# Side-chain swaps in an antibody Fv against the LeuA allosteric domain

An aspartate in a loop just beyond a helix marked this site on the allosteric (dimerisation) domain-containing protein of bacterial 2-isopropylmalate synthase, LeuA. All structures and binding changes came from a computer model evaluating predicted interfaces, and none was measured.

Target: MMYKEAISKLVTDVLDGTELELKADTYTLEENFEAGAARLRCEVHDARTGARQVIEGQGVGLVDALWNGVVSRYSSEFPSLKSIRIVDFAIKANVDTGRQASRTDMAAMVTLRIANTSGKEFAFSHSSPSITRSSVAAVLDAVEFFVNSESAYIALYKALQHARAQNRVDSVARYTSQLATLVEATSYSEVIEQIRKGELDKK

Starting Fv: VH: QVQLQQPGAELVKPGASVKLSCKASGYDFTDYFMHWVKQRPGRGLEWIGRISPDDGITKYNEKFKSKATLTVDKPSSTAYMQLSSLTSEDSAVYYCARGLRPLYDNDLYWGQGTTLTVSS VL: QAVVTQESALTTSPGETVTLTCRSSTGAITTSNKVNWVQEKPDHLFTGLIGGTSNRVPGVPARFSGSLIGDKAALTITGAQTEDEAIYFCALYIGRQLVFGGGTKLTVL

Here is the predicted structure of the unmutated complex.
């Protein structure tokens, strides 16, 4: 999606190397086929700091359980995560039936689709020989995208208030346009309310 | 009114370490990067690195990676730079500067600098 | 390693327009380099003038302006005054690092 790329470029420019980046190290998944339930334990580390943590989640399968676990871990710190949901998950194998058999044709592409409250959709795709690795990467990428978009929103919102106080008219217009780009991702109403009450300054 | 308070001078012996401080006031300490800059006479300005006070994430000039360690103390709104294994080449004025996120209005605001003298 | 080059010295007179330039060894300077201009006056007094290539810091006189000219960044002083005698540094983001120029000593006679 063109607006996803515009959001990502803006976020990278604003956060300048402070973006959340999680790397999965290992996971265990227990599924009960009769109950249609899964329990996940995923060990991750923060690529920026090396800090380690365990994500635990429950759902109907790997993707759902991981999504629930990661969102639960971060939604208190990043309220905008409450405004998004998974709407599709697809796996597409790349099979070459017109050539000699190739071991490289075992790769599959995983696509995770996330919708916000306005119904706009964002796709997160990964391809590798491991469907489960690609699925984990897609979930982490999706959560990181929304977490980092919120962090950039906070930084730009504060920059806008500073520019208004300094009567920097061109800067006010620039920051307003950039904030409008970020609201294509999701709603920041709860974040704005926390800033107005001074609650965000305490996190 | 933004202020960055640095000690005026430090005198230390070769081989020692020193921890230079920069106390910020007049703004929300966690909203901006804190940069550290070295100035030697006739040698211009060298960027040492920066720290994000919110999460402690750092970026260093490769030249200084083994020399400098940047930290913050959020409750006191104070940034620190530790310099290790001091030599005479480390004698310089060291500035903290609140500044440049890659936002167009994050203007550099400078401390008065700490003059570090490394002498036996 | 990126090198940022400035004129070592320039001389002007009160009322004249003078332009200081800043060049990068890595190529043409763009708005993505977030050019800053900083004034150093005696006793290590540093004052920011321009941020983000052309955005004047509040309180800085209107005679100071920042721009891009060709491959370079420029600081223009329109109607220089005697108190503008100082050393001027540019600073650029290159590879997420801040790189300073060598500084230009401006003399106002």
């Amino acid at each position: 999606m063109m607006y996803k790329e515009a959001i990502s470029k803006l976020v990278t420019d604003v956060l300048d190397g402070t973006e959340l980046e999680l790397k999965a190290d290992t996971y265990t998944l227990e599924e009960n086929f009769e109950a249609g339930a899964a329990r996940l334990r995923c060990e991750v580390h923060d690529a920026r700091t090396g800090a380690r943590q365990v994500i635990e989640g429950q759902g109907v399968g790997l993707v759902d359980a991981l999504w629930n676990g990661v969102v639960s871990r971060y939604s208190s710190e990043f309220p905008s995560l409450k405004s998004i949901r998974i709407v599709d998950f697809a796996i597409k194998a790349n099979v070459d039936t017109g050539r000699q058999a190739s071991r490289t044709d075992m790769a599959a592409m995983v696509t995770l689709r996330i919708a916000n409250t306005s119904g706009k959709e964002f796709a997160f795709s990964h391809s590798s020989p491991s469907i489960t690795r690609s699925s984990v990467a897609a979930v982490l990428d999706a959560v990181e995208f929304f977490v980092n978009s919120e962090s950039a929103y906070i930084a730009l919102y504060k920059a806008l208030q500073h520019a208004r106080a300094q009567n920097r008219v061109d800067s006010v217009a620039r920051y307003t346009s950039q904030l409008a780009t970020l609201v294509e991702a999701t709603s920041y109403s709860e974040v704005i309310e926390q800033i107005r009450k001074g609650e965000l300054d305490k996190k | 009114q933004v202020q960055l308070q640095q000690p005026g001078a430090e005198l230390v012996k070769p081989g020692a370490s020193v921890k230079l401080s920069c106390k910020a006031s007049g703004y929300d300490f966690t909203d901006y990067f804190m940069h550290w800059v070295k100035q030697r006479p006739g040698r211009g300005l060298e960027w040492i690195g920066r720290i994000s006070p919110d999460d402690g994430i750092t970026k260093y000039n490769e030249k200084f990676k083994s020399k400098a360690t940047l930290t913050v103390d959020k409750p006191s709104s104070t940034a620190y730079m530790q310099l290790s294994s001091l030599t005479s080449e480390d004698s310089a004025v060291y500035y903290c500067a609140r500044g440049l996120r890659p936002l167009y209005d994050n203007d550099l605001y400078w401390g008065q600098g700490t003059t570090l003298t490394v002498s036996s | 390693q990126a090198v940022v080059t400035q004129e070592s010295a320039l001389t002007t007179s009160p009322g004249e327009t003078v332009t200081l330039t800043c060049r990068s060894s890595t190529g043409a300077i763009t708005t993505s380099n977030k050019v800053n201009w900083v004034q150093e006056k005696p006793d290590h007094l540093f004052t920011g003038l321009i941020g983000g290539t052309s955005n004047r810091v509040p309180g800085v006189p209107a005679r100071f302006s920042g721009s891009l000219i060709g491959d370079k960044a420029a600081l223009t002083i329109t109607g220089a005054q005697t108190e503008d005698e100082a050393i001027y540094f540019c600073a650029l983001y290159i590879g997420r690092q801040l790189v300073f120029g060598g500084g230009t000593k401006l003399t106002v006679l």

Numbering is sequential along each chain. Antibody residues are marked VH or VL, and unmarked residues belong to the target. Each mutant was compared with the template, the best design up to that point.

## VH Asp55→Lys and VH Asp105→Glu

Together, VH Asp55→Lys and VH Asp105→Glu strengthened the modelled interaction, and the mutant became the template. In CDR-H2, VH Lys55 gave up the aspartate's salt bridge to Arg48 and only grazed the target. In CDR-H3, the longer VH Glu105 kept hydrogen bonds to Ser171 and Tyr175 but paired with Arg174 instead of Arg168. Neither swap could be credited alone.

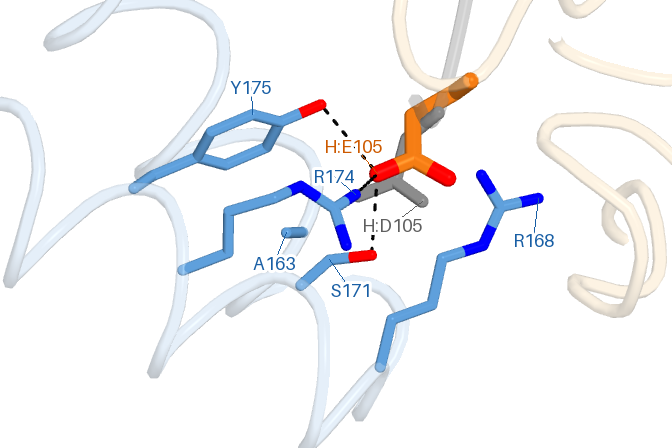
VH Asp105→Glu, with the old side chain gray, the new one orange, and target residues including Arg168, Arg174 and Tyr175 blue. In every panel, a dashed line is a polar contact in that particular model; the discussion ignores those that don't recur across predictions.

## VH Lys55→Asn and VH Tyr104→Asp

The modelled interaction weakened with VH Lys55→Asn and VH Tyr104→Asp. VH Asn55 remained peripheral. VH Asp104 formed a salt bridge to Arg174 but lacked the tyrosine's packing against Val14, Tyr175 and Gln178, suggesting that the ion pair was poor compensation.

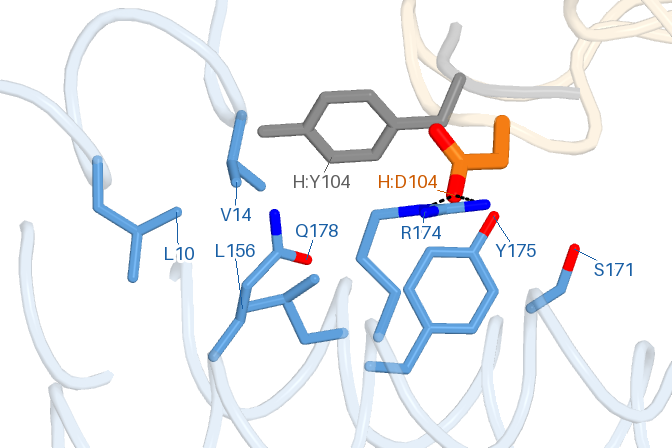
VH Tyr104→Asp near Val14, Arg174, Tyr175 and Gln178.

## VH Arg50→Gly and VH Pro102→Lys

Combining VH Arg50→Gly with VH Pro102→Lys made the modelled interaction much weaker. In the template, VH Arg50 had bound both the backbone and carboxylate of Asp16, and VH Pro102 had rested on Val14. The mutant could not be placed reliably, so its contacts offered no explanation.

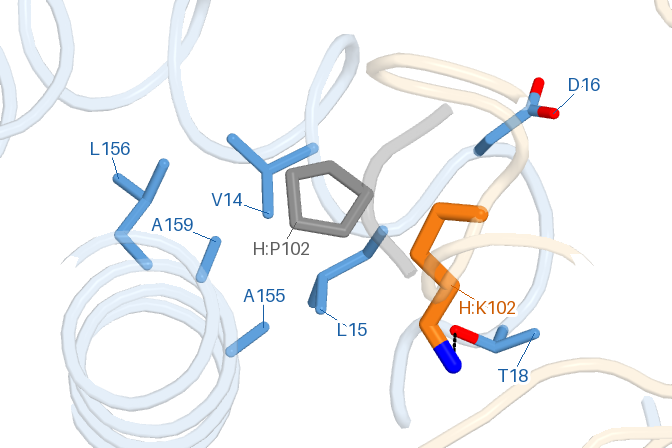
VH Pro102→Lys near Val14, Leu15, Asp16 and Ala155.

## VH Phe33→Ser and VH Pro102→Phe

VH Phe33→Ser with VH Pro102→Phe gave a weaker modelled interaction. VH Phe102 reached beyond Val14 to Ala155 and Ala159, but the small VH Ser33 lost the ring's packing on Thr18. The VH Arg101 hydrogen bond to Thr18 also disappeared, so a looser hold on that loop may have outweighed the new packing.

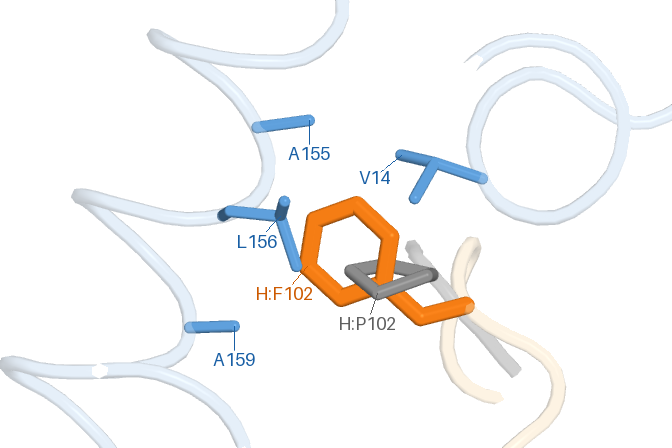
VH Pro102→Phe beside Val14, Ala155, Leu156 and Ala159.

## VH Tyr104→Ile and VL Asn55→Thr

After VH Tyr104→Ile and VL Asn55→Thr, the modelled interaction was essentially unchanged, and the template stayed. VH Ile104 kept Tyr175 while trading Val14 and Gln178 for Leu156 and Ala159. VL Thr55 only brushed Arg168, against which the asparagine had packed. The swaps may have been neutral or may have offset each other.

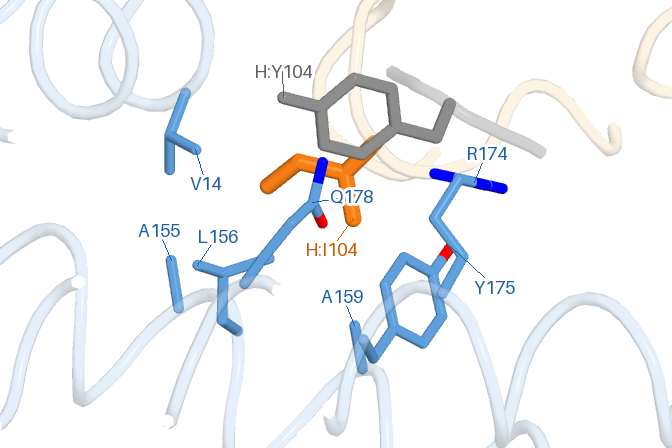
VH Tyr104→Ile among Val14, Leu156, Ala159 and Tyr175.

## VH Arg50→Gly and VL Arg56→Lys

A large weakening of the modelled interaction followed VH Arg50→Gly and VL Arg56→Lys. VL Lys56 preserved the backbone hydrogen bond to Arg168, whereas VH Gly50 had no side chain to hold Asp16. Both mutants carrying this glycine fared very poorly, which implicated the missing arginine without isolating it.

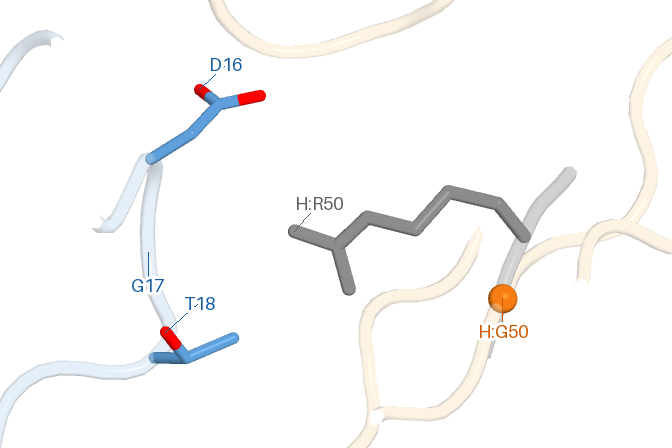
VH Arg50→Gly beside Asp16, Gly17 and Thr18.

## VH Ser52→Gly and VL Tyr93→Arg

With VH Ser52→Gly and VL Tyr93→Arg, the modelled interaction became far weaker. VH Gly52 lost only a glancing contact with Thr18, and VL Arg93 replaced a hydrogen bond to Asp16 with salt bridges to Asp13 and Asp16. These contacts did not explain the drop, although glycine may have loosened CDR-H2.

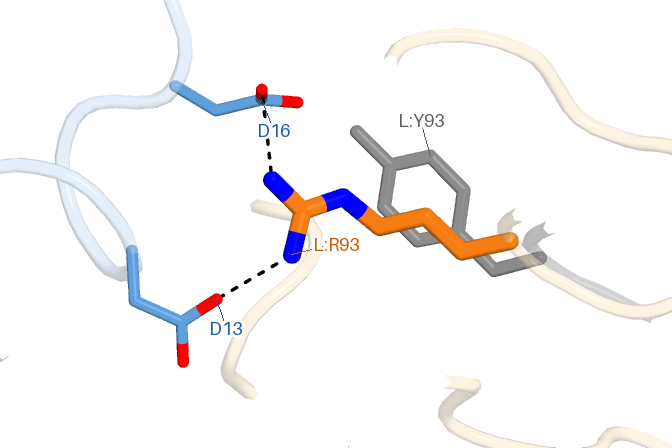
VL Tyr93→Arg beside Asp13 and Asp16.

## VH Pro102→Thr and VH Tyr104→Arg

The mutant carrying VH Pro102→Thr and VH Tyr104→Arg showed a weaker modelled interaction. VH Thr102 retained Val14 and added Ala155. VH Arg104 paired with Asp13, but it lost the tyrosine's packing and brought positive charge close to Arg174, both plausible costs.

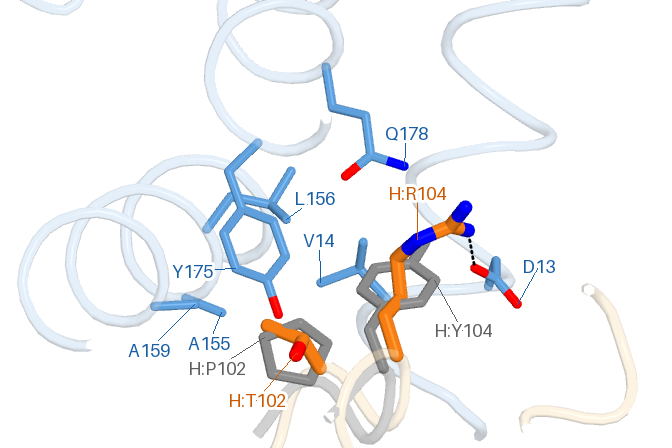
VH Tyr104→Arg and VH Pro102→Thr near Asp13, Val14, Ala155 and Tyr175.

## VH Tyr104→Leu and VL Leu98→Phe

VH Tyr104→Leu and VL Leu98→Phe made the modelled interaction stronger, and both entered the template. VH Leu104 kept Val14 and Tyr175 and exchanged Gln178 for Ala155 and Ala159, a nonpolar surface suited to leucine. Nearby, VH Leu100 met Ala159, and VH Arg101 hydrogen-bonded to the Leu15 backbone. VL position 98 made no lasting contact before or after, so leucine was the likelier contributor, though an indirect effect of phenylalanine remained possible.

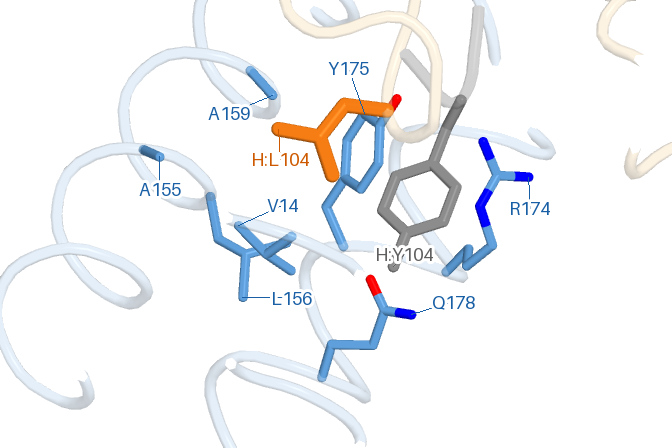
VH Tyr104→Leu among Val14, Ala155, Ala159 and Tyr175.

## VH Phe33→Leu and VH Leu104→Glu

The modelled interaction weakened sharply on introducing VH Phe33→Leu and VH Leu104→Glu. VH Leu33 did not maintain the packing on Thr18. VH Glu104 left the nonpolar patch and merely skimmed Arg174 and Tyr175, while the neighbouring contacts with Leu15 and Ala159 vanished. A carboxylate again seemed ill suited here.

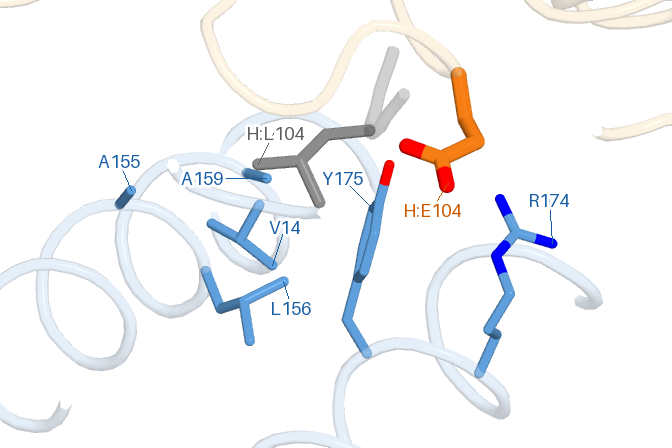
VH Leu104→Glu near Val14, Ala159, Arg174 and Tyr175.

## VH Arg101→Ile and VL Arg56→Ile

Pairing VH Arg101→Ile with VL Arg56→Ile weakened the modelled interaction. VH Ile101, whose side chain cannot donate hydrogen bonds, lost those to Leu15 and Thr18 and scarcely reached Ala155. VL Ile56 lost the backbone hydrogen bond to Arg168, and a salt bridge between VH Glu105 and Arg168 also went. Either swap could have been responsible.

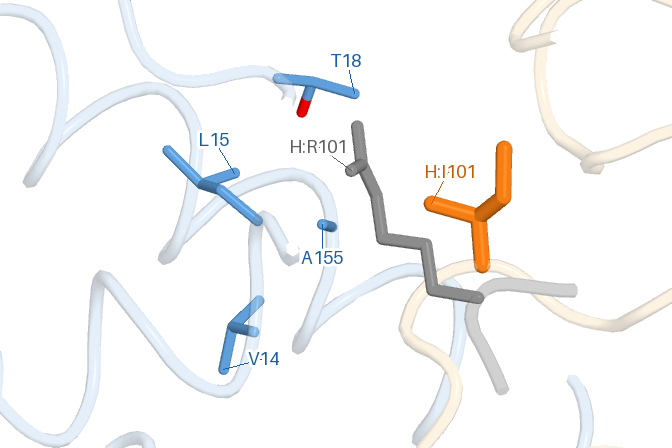
VH Arg101→Ile near Val14, Leu15, Thr18 and Ala155.

## VH Asp31→Tyr and VH Ile57→Leu

VH Asp31→Tyr plus VH Ile57→Leu left the modelled interaction weaker. In CDR-H1, VH Tyr31 traded a salt bridge to Lys158 for backbone hydrogen bonds with Ala155 and Ala159, and VH Asp28 took over the ion pair. VH Leu57 added Thr49 to its contacts with Thr18 and Arg48. VL Tyr93 and VL Arg96, however, stopped packing on Asp16, which may have cancelled those gains.

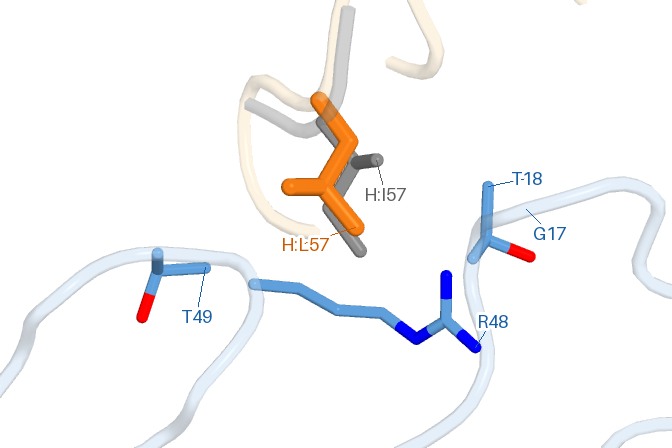
VH Ile57→Leu beside Thr18, Arg48 and Thr49.

## VH Ile57→Val and VL Lys34→Ser

The modelled interaction grew stronger with VH Ile57→Val and VL Lys34→Ser, and both were carried forward. The smaller VH Val57 still packed on Thr18 and Arg48. VL Lys34 had lain near the like-charged Arg174, whereas the serine made no stable contact. Relief of that repulsion may have helped, as VH Leu103 gained a backbone hydrogen bond with Arg174. VH Glu105 also reached His162 and Ala163.

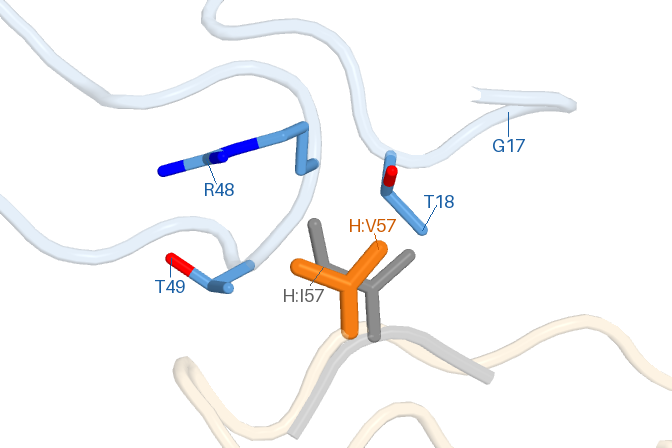
VH Ile57→Val beside Thr18, Arg48 and Thr49.

## VH Leu100→Ile and VH Leu104→Ile

The isomeric swaps VH Leu100→Ile and VH Leu104→Ile weakened the modelled interaction. VH Ile100 lost Ala159, and VH Ile104 made only light contacts where leucine had packed on Ala155, Ala159 and Tyr175. Branching nearer the backbone probably fitted less well, consistent with the earlier isoleucine mutant merely matching tyrosine.

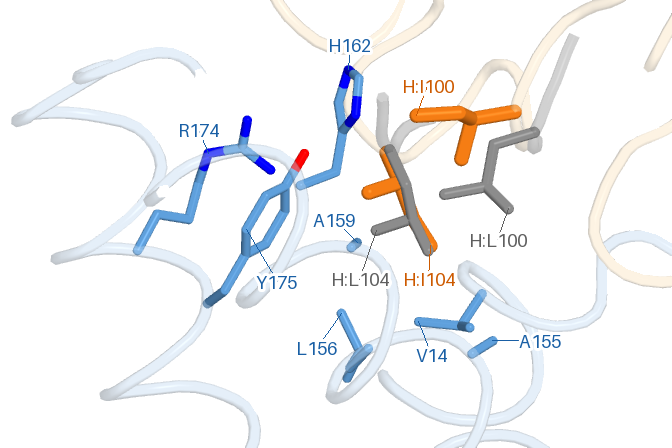
VH Leu104→Ile and VH Leu100→Ile near Val14, Ala155, Ala159 and Tyr175.

## The resulting design

The best design carried VH Asp55→Lys, VH Ile57→Val, VH Tyr104→Leu, VH Asp105→Glu, VL Lys34→Ser and VL Leu98→Phe. Its modelled interaction was far stronger than that of the starting Fv, with a confidently predicted interface in which VH Lys55 paired with Glu77.

Final Fv: VH: QVQLQQPGAELVKPGASVKLSCKASGYDFTDYFMHWVKQRPGRGLEWIGRISPDKGVTKYNEKFKSKATLTVDKPSSTAYMQLSSLTSEDSAVYYCARGLRPLLENDLYWGQGTTLTVSS VL: QAVVTQESALTTSPGETVTLTCRSSTGAITTSNSVNWVQEKPDHLFTGLIGGTSNRVPGVPARFSGSLIGDKAALTITGAQTEDEAIYFCALYIGRQFVFGGGTKLTVL

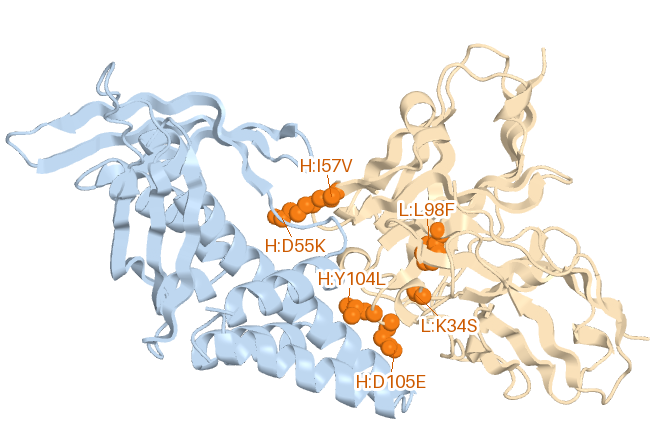
The final complex, with the target pale blue, the Fv pale orange, and side chains differing from the start as orange spheres.

## What the target wanted from a binder

Because swaps came in pairs, single-residue preferences remained inferences. At the Asp16 loop, the predictions favored arginines at VH 50, VH 101 and VL 96, tyrosine at VL 93, and phenylalanine at VH 33 against Thr18. On the helical surface around Ala159 and Tyr175, they favored leucines at VH 100 and VH 104. Acidic residues suited VH 31, facing Lys158, and VH 105 and VH 107, facing Arg168, which VL Arg56 also held through a backbone hydrogen bond.

The predictions disfavored charge at VH 104, glycine at VH 50, and positive side chains near Arg174. A new salt bridge was not enough when it came at the expense of close packing.